Designing a minibinder against a universal stress protein

The target was a universal stress protein from Pseudomonadota.

Target sequence: MYKHILIATDGSELAGKAVAAGFALARALNAQVTAVTVTEPWTALVSGEAMIVFPVEDYEKTANENAARILAGVSALARKADISCATVHAKDQYPADGILDTAKKSGCDLIVMASHGRRGLGRLLLGSQAVNVLTHSSLPVLICR

Starting binder: RPRGPRVVHGPESPEELARILERARREGRRVVILQVEDPDDLPDPADPPFAAELARLAYELNLSPEEAEALARELVRR

Predicted starting complex, target first:
């Protein structure tokens, strides 16, 4: 069965449900967990038609602070649930790439993630990063929707 | 080769979810969708955007018409 579960989170409410499902599954299987949050490259923000350029240092500082907060929350939940959980901040990557790379580096055998990110429209079936994970993953993927 | 996604509605336990994942893997389904949102927040299949989204997913995931129809049916609660 599964021994090492990757859980991807961007701190959204739906991602929180994915974390809960992944933790419940890890307890049932006696699996360890790696939780990952991914920060997009600053250049992704400036490629839009109406994007305003702002300092990369401010972006990175805010992104690092947000990632740390997200992962601290996941760690606290893991401690309460008595689950072995490592945390990873995958920097300067698109989410699908960061998720897949972390799963490979950590030796994960299952990916758990939400169907949508923080800015996802509730009516979409799967966000673009979820689709990218599904189409490029050699691992089983549990999508929480 | 991989078959289309399997949709799961409210497994009774994490142990049941684990069994569903393992069965899906044996059936050649690497993807399982767990419905965790309130049914009232899910897309209405009568809404035009639902058909467009299903078509996009079928294309991106290389689903047959039968697999796409089965997926649409599973995503709609009765």
């Amino acid at each position: 069965m599964y021994k090492h579960i990757l859980i991807a989170t961007d701190g959204s409410e739906l991602a929180g449900k994915a974390v809960a499902a992944g933790f419940a599954l890890a307890r049932a299987l006696n699996a360890q967990v790696t939780a990952v949050t991914v920060t997009e490259p600053w250049t992704a923000l400036v490629s839009g038609e109406a994007m305003i350029v702002f300092p990369v240092e401010d972006y990175e500082k805010t992104a690092n602070e947000n990632a740390a907060r997200i992962l601290a929350g996941v760690s606290a939940l893991a401690r309460k649930a008595d689950i072995s959980c490592a945390t990873v901040h995958a920097k300067d990557q698109y989410p699908a790439d960061g998720i897949l790379d972390t799963a490979k580096k950590s030796g994960c055998d299952l990916i758990v993630m939400a169907s949508h990110g923080r800015r996802g429209l509730g009516r979409l079936l799967l966000g673009s990063q979820a689709v990218n994970v599904l189409t490029h993953s050699s691992l089983p993927v549990l999508i929480c929707r | 080769r991989p078959r289309g996604p399997r949709v799961v509605h409210g497994p009774e336990s994490p142990e049941e979810l684990a069994r569903i994942l393992e069965r899906a893997r044996r059936e050649g389904r690497r993807v399982v969708i767990l419905q965790v949102e309130d049914p009232d927040d899910l897309p209405d299949p009568a809404d035009p955007p639902f058909a467009a989204e299903l078509a996009r997913l079928a294309y991106e995931l290389n689903l047959s018409p039968e697999e796409a129809e089965a997926l649409a049916r599973e995503l709609v609660r009765r």

All structures and outcomes described here were predicted by computation, and none was measured in an experiment.

1. The first variant carried E37D, and its predicted effect was neutral. In the parent, which here was the starting binder, the loop residue Glu37 lay against the target's Leu14 and Arg145. The shorter aspartate gave up that packing but formed a salt bridge with target Lys17 and kept the backbone hydrogen bond to Arg145. The gain and the loss may have offset each other, and the parent was retained.

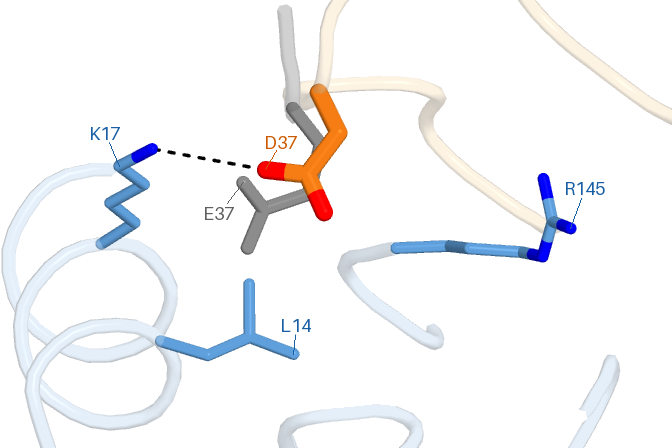
E37D, with the old side chain in gray, the new one in orange, and target residues Leu14, Lys17 and Arg145 in blue. The close-ups each come from a single predicted structure, whose polar contacts are dashed; the discussion ignores those that don't recur across predictions.

2. With E53W/L75Q, the modelled interface deteriorated sharply. Glu53, in the binder's second helix, had rested on target Leu124 and Leu125, while Leu75, in its third helix, had touched target Leu125 and Arg145. The variant could not be placed reliably on the target. A bulky tryptophan might have crowded the site, or a polar glutamine might have disturbed hydrophobic packing, but the two mutations were not separated.

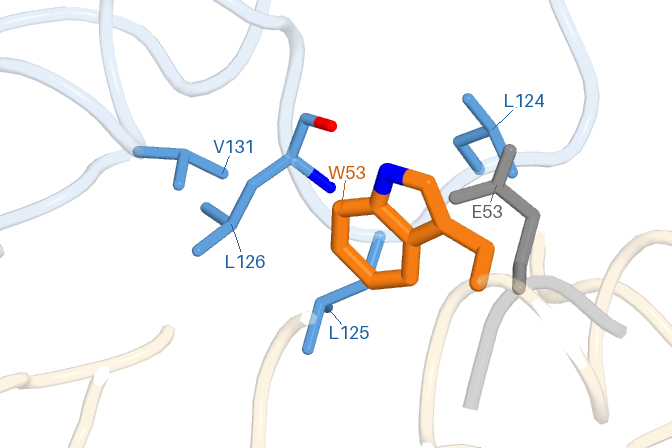
E53W beside target residues Leu124, Leu125, Leu126 and Val131.

3. Q35R left the modelled interface about as good as the parent's. Gln35, on the binder's second strand, had made a hydrogen bond to target Arg145, which the new arginine only grazed. Binder Ile33 and Leu75 also lost their packing against Arg145, while binder Glu37 gained a salt bridge to it, perhaps in compensation. The mutation was not kept.

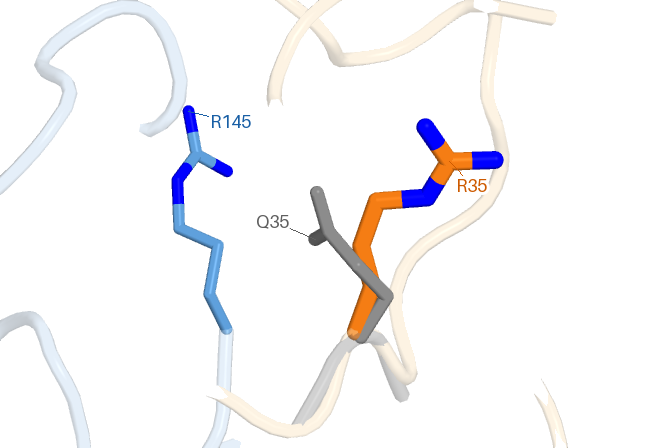
Q35R with the target's Arg145.

4. The predicted effect of L21H/L75V was strongly negative. Leu21, in the binder's first helix, had nestled among target Tyr2, Leu25 and Leu142, and binder Leu75 had reached target Leu125 and Arg145. No dependable arrangement of the complex emerged. Histidine may be too polar for that hydrophobic patch, and valine too short to replace Leu75, but either or both could have been responsible.

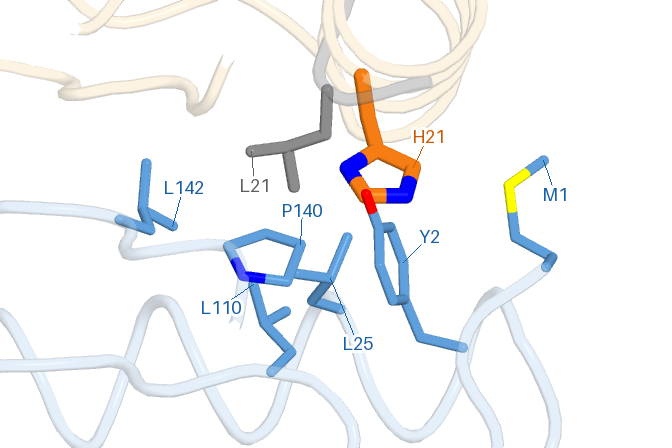
L21H, with the variant overlaid on the parent's pose, among target residues including Tyr2, Leu25 and Leu142.

5. P14L/V32Y caused a large deterioration in the modelled interface. Pro14, in the binder's first helix, had touched target Ala24. Val32, on its second strand, had packed against target Leu142 and made backbone hydrogen bonds to target Val141 and Ile143, as neighbouring strands do in a beta sheet. The variant's position was too uncertain for new contacts to be read. A large tyrosine could have disrupted the strand pairing, although a contribution from P14L cannot be excluded.

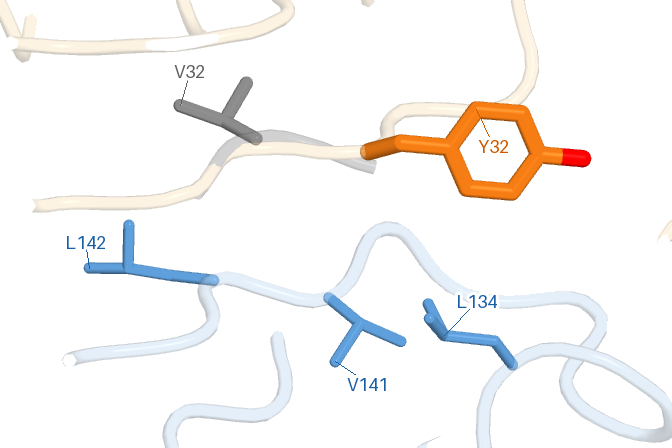
V32Y near target residues Leu134, Val141 and Leu142.

6. R30V/V36T had a negative predicted effect. Both residues sat in binder loops flanking the second strand. Arg30 had donated a hydrogen bond to the backbone of target Ser137, which a valine side chain cannot do. Val36 had packed against target Lys17, Cys144 and Arg145, and threonine exchanged this for a further hydrogen bond to the Arg145 backbone. The main-chain pairing survived and binder Leu21 gained contacts, so the lost side-chain interactions were the likelier cause, in unknown proportions.

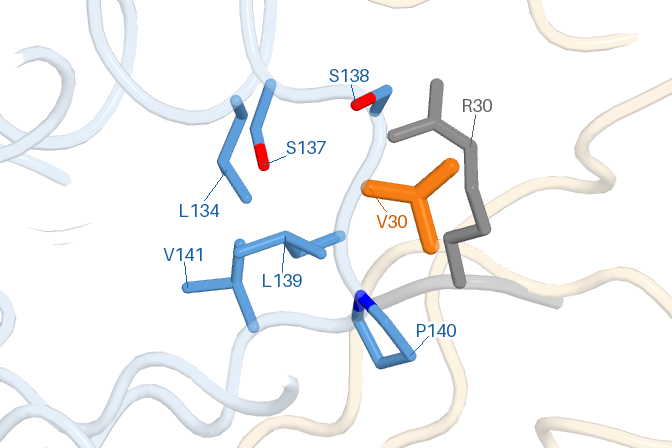
R30V alongside target Leu134 and the stretch from Ser137 to Val141.

7. For L34V/L54S, the predicted effect was neutral, and the parent stayed. On the binder's second strand, Val34 kept the backbone hydrogen bonds to target Ile143 and Arg145 but leaned on Leu142 instead of Cys144. In its second helix, the small, polar Ser54 lost leucine's contact with target Leu125, and binder Phe50 came away too. Binder Pro43 and Glu53 made new contacts with Leu125, which may have cushioned the loss.

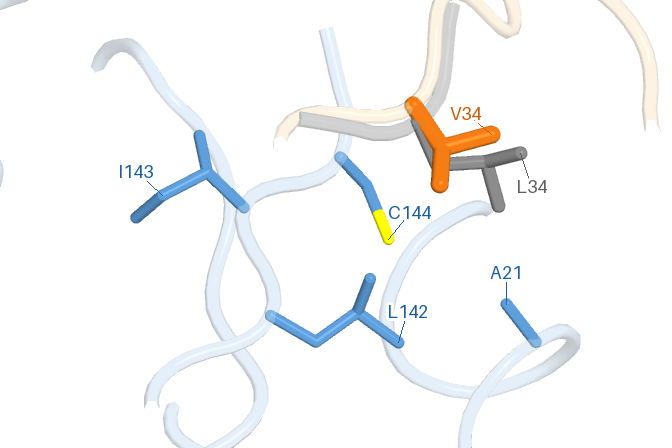
L34V with target residues Ala21, Leu142, Ile143 and Cys144.

8. In the L34V/L61Y variant, the modelled interface deteriorated severely. The parent's Leu34 had met target Cys144, and its Leu61, in the second helix, had met target Leu134. The variant yielded no trustworthy placement. Because L34V had been tolerated beside L54S, suspicion fell on Tyr61, whose larger ring and hydroxyl might fit poorly against Leu134. L61Y was not tested alone, so this remained an inference.

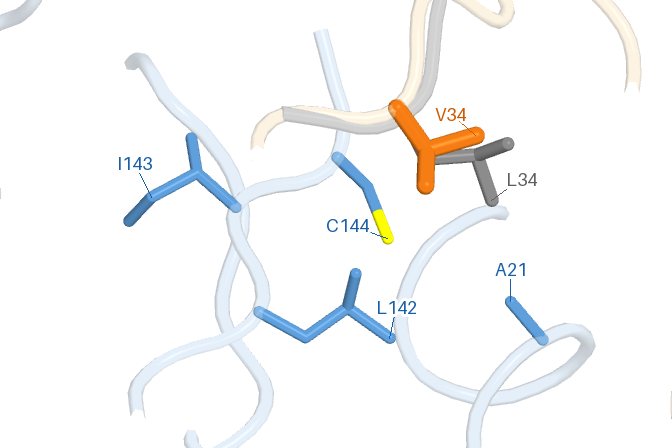
L34V in the L34V/L61Y variant, near target Ala21, Leu142, Ile143 and Cys144.

9. P14M/R25L made no appreciable difference to the quality of the modelled interface. Both mutations lay in the binder's first helix. Methionine preserved proline's contact with target Ala24 and extended to target Leu25. Binder Arg25 had only brushed target Tyr2 and Pro140, whereas its leucine replacement settled against Pro140. The added hydrophobic contact brought no predicted advantage, and neither mutation was carried forward.

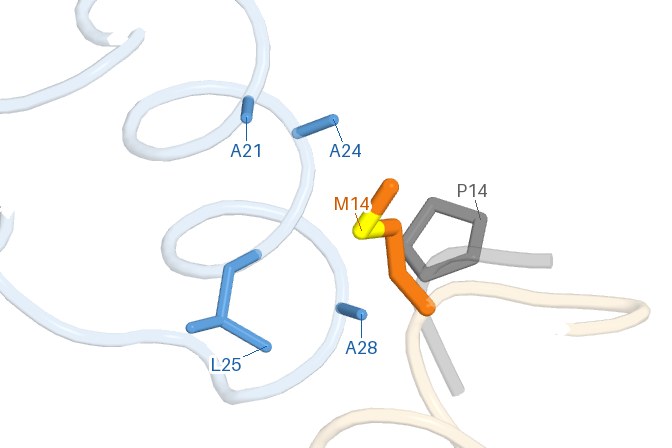
P14M facing target residues Ala21, Ala24, Leu25 and Ala28.

10. The predicted effect of L34W/P49E was negligible. Binder Trp34 maintained the strand's backbone hydrogen bonds and touched target Ala21 in place of Cys144. Pro49, in the binder's second helix, had lain against target Arg123, but glutamate found no lasting partner there despite its complementary charge. Binder Val36 and Leu75 also lost some packing. Position 34 apparently had room for a large ring, though the variant was not adopted.

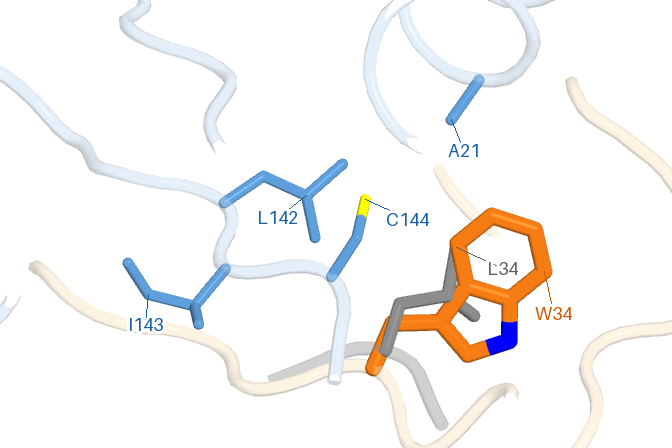
L34W among target residues Ala21, Leu142, Ile143 and Cys144.

11. With R25G, the modelled interface neither improved nor deteriorated. Removing this side chain from the binder's first helix cost only glancing contacts with target Tyr2 and Pro140, and elsewhere binder Asp47 gained a salt bridge to target Arg123. Glycine tends to destabilize helices, yet it was tolerated, suggesting that Arg25 had contributed little. The starting binder remained the parent.

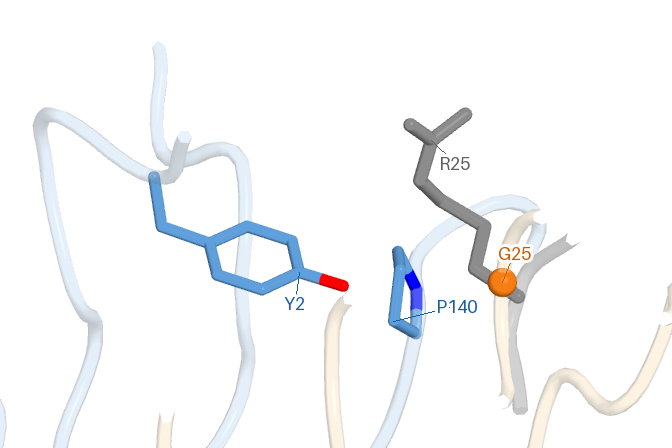
R25G next to the target's Tyr2 and Pro140.

12. D40A/E60H improved the modelled interface, and this variant became the parent. Binder position 40, in a loop, had no persistent contact with the target as either aspartate or alanine. Position 60, in the second helix, touched target Val131 both before and after. The contacts therefore did not explain the gain. A mostly uncharged histidine might suit a valine neighbour better than a carboxylate does, but neither mutation could be credited separately.

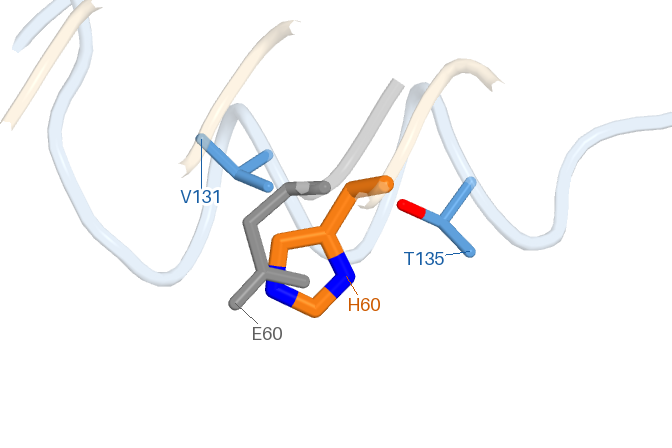
E60H with target residues Val131 and Thr135.

13. Added to the new parent, R25Q/L34I had a negative predicted effect. Binder Gln25 made a hydrogen bond to target Tyr2, which arginine had scarcely reached. Binder Ile34 kept the strand pairing and added packing against target Leu142 and Cys144. Farther away, target Leu125 lost its contact with binder Leu54 and gained a backbone hydrogen bond from binder Glu53. Both mutated positions gained contacts, a reminder that new contacts need not mean a better fit.

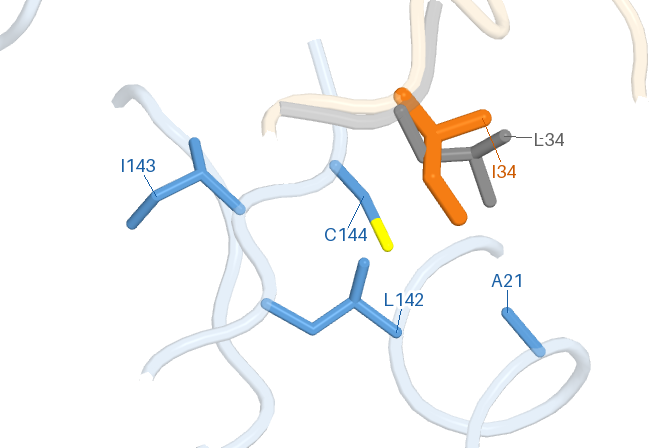
L34I beside target residues Ala21, Leu142, Ile143 and Cys144.

14. R25Q alone was neutral in its predicted effect and was not retained. Binder Gln25 again replaced a faint contact with a hydrogen bond to target Tyr2, and the backbone of binder Leu21 also bonded to that tyrosine. The comparison pointed to L34I, alone or in combination, as the source of the preceding deterioration. Isoleucine's particular shape may have sat awkwardly against the target strand. Neither size nor branching near the backbone was a sufficient explanation, since variants with tryptophan and valine there had been tolerated.

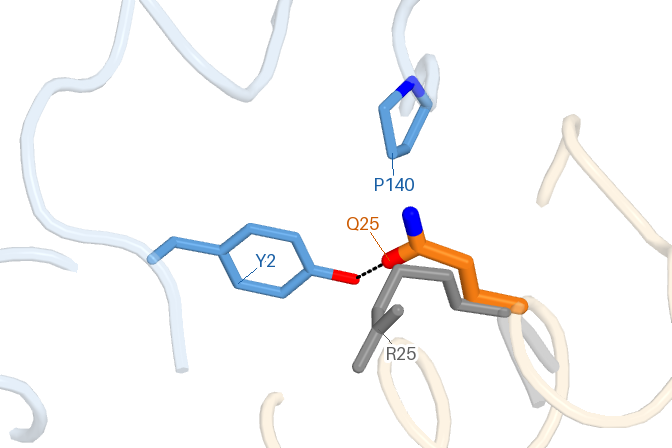
R25Q near target residues Tyr2 and Pro140.

15. The predicted effect of R56E was positive, and it joined D40A/E60H in the parent. Arg56, in the binder's second helix, had made no stable contact with the target, whereas glutamate formed a salt bridge with target Arg123. Nearby, binder Glu53 gained hydrogen bonds to the backbone of target Leu124 and Leu125. Reversing the charge probably replaced repulsion with attraction and helped the helix settle against this target loop. As the only mutation in the variant, R56E could take the credit.

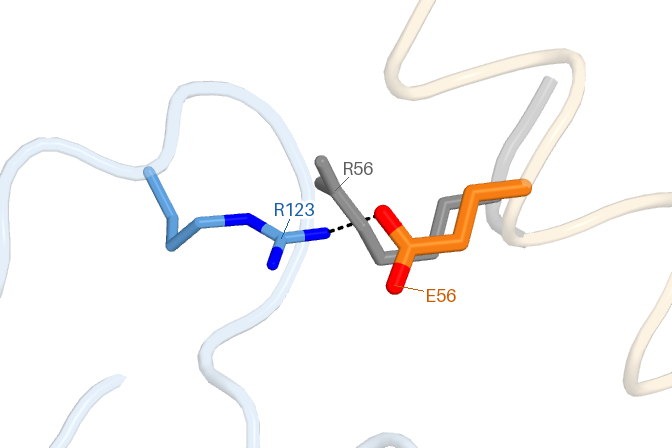
R56E with the target's Arg123.

16. When R25Q/L34I was applied to the parent containing Glu56, the modelled interface deteriorated. Binder position 25 traded packing against target Tyr2 for a hydrogen bond to it. Binder Ile34 again added contacts with target Leu142 and Cys144, while binder Val36 lost its own contact with Cys144. Extra packing by binder Leu17, Leu21 and Ile33 did not rescue the variant. The result agreed with the suspicion that isoleucine fitted poorly, and the parent was kept.

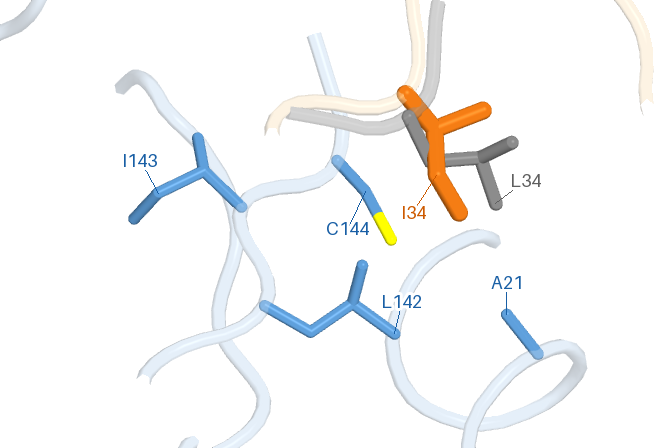
L34I in the Glu56 background, with target Ala21, Leu142, Ile143 and Cys144.

17. L34I/E37D gave a negative predicted effect and was set aside. Binder Ile34 once more lay against target Leu142 and Cys144. In this parent, Glu37 had packed against target Leu14 and Arg145, formed a salt bridge with Lys17 and made a backbone hydrogen bond to Arg145. Aspartate held none of these steadily. E37D had been neutral in the starting binder, so its behaviour may have depended on the surrounding sequence, and the deterioration could not be assigned to one mutation.

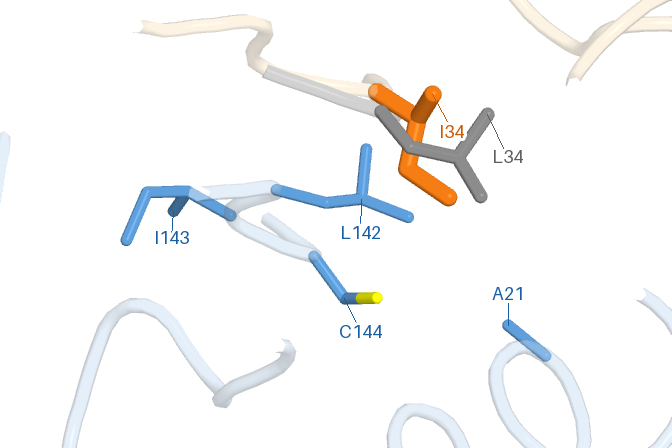
L34I in the L34I/E37D variant, with target Ala21, Leu142, Ile143 and Cys144.

The best design overall was variant 15, carrying D40A/R56E/E60H. Its interface was predicted with confidence and was greatly improved over that of the starting binder.

Final binder: RPRGPRVVHGPESPEELARILERARREGRRVVILQVEDPADLPDPADPPFAAELAELAYHLNLSPEEAEALARELVRR

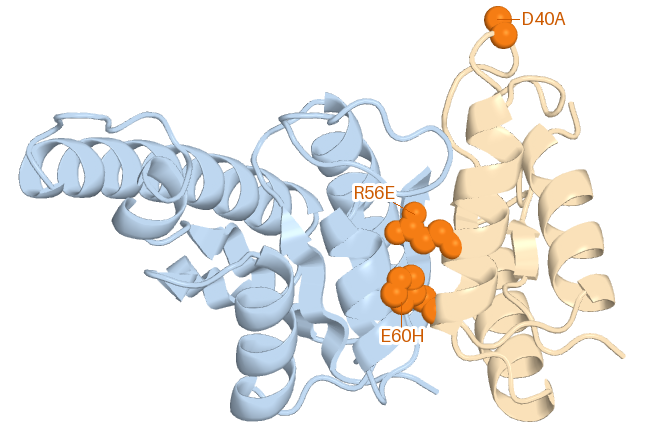
The whole final complex, with the target in pale blue, the binder in pale orange and the side chains that differ from the start as orange spheres.

The predictions favored a binder that paired a strand with the target's last strand. Binder Arg30, Val32, Leu34, Val36 and Glu37 supplied backbone hydrogen bonds to target Val141, Ile143 and Arg145. The best design had a long hydrogen-bond donor at binder position 30, compact hydrophobic side chains at 32 and 36, leucine at 34, and a glutamate at 37 that reached target Leu14 and Lys17.

Around that strand, the predictions favored hydrophobic packing from the helices. Binder Leu21 covered target Leu25 and Leu142, binder Val31 and Leu61 met target Leu134, and binder Phe50, Leu54, Leu57 and Leu75 gathered around target Leu125 and Leu126. The clearest single preference was for an acidic side chain at binder position 56, which joined Glu53 opposite target Arg123. Ala40 and His60 were favored as a pair, while binder position 25 accepted very different side chains.

The predictions argued against isoleucine at binder position 34 and against replacing Arg30 and Val36 together with valine and threonine. The largest deteriorations accompanied bulky aromatics at binder positions 32, 53 or 61, histidine at 21, or a polar or shorter residue at 75. Each of those came in a double mutant, so they are reasons for caution whose individual costs remain unknown.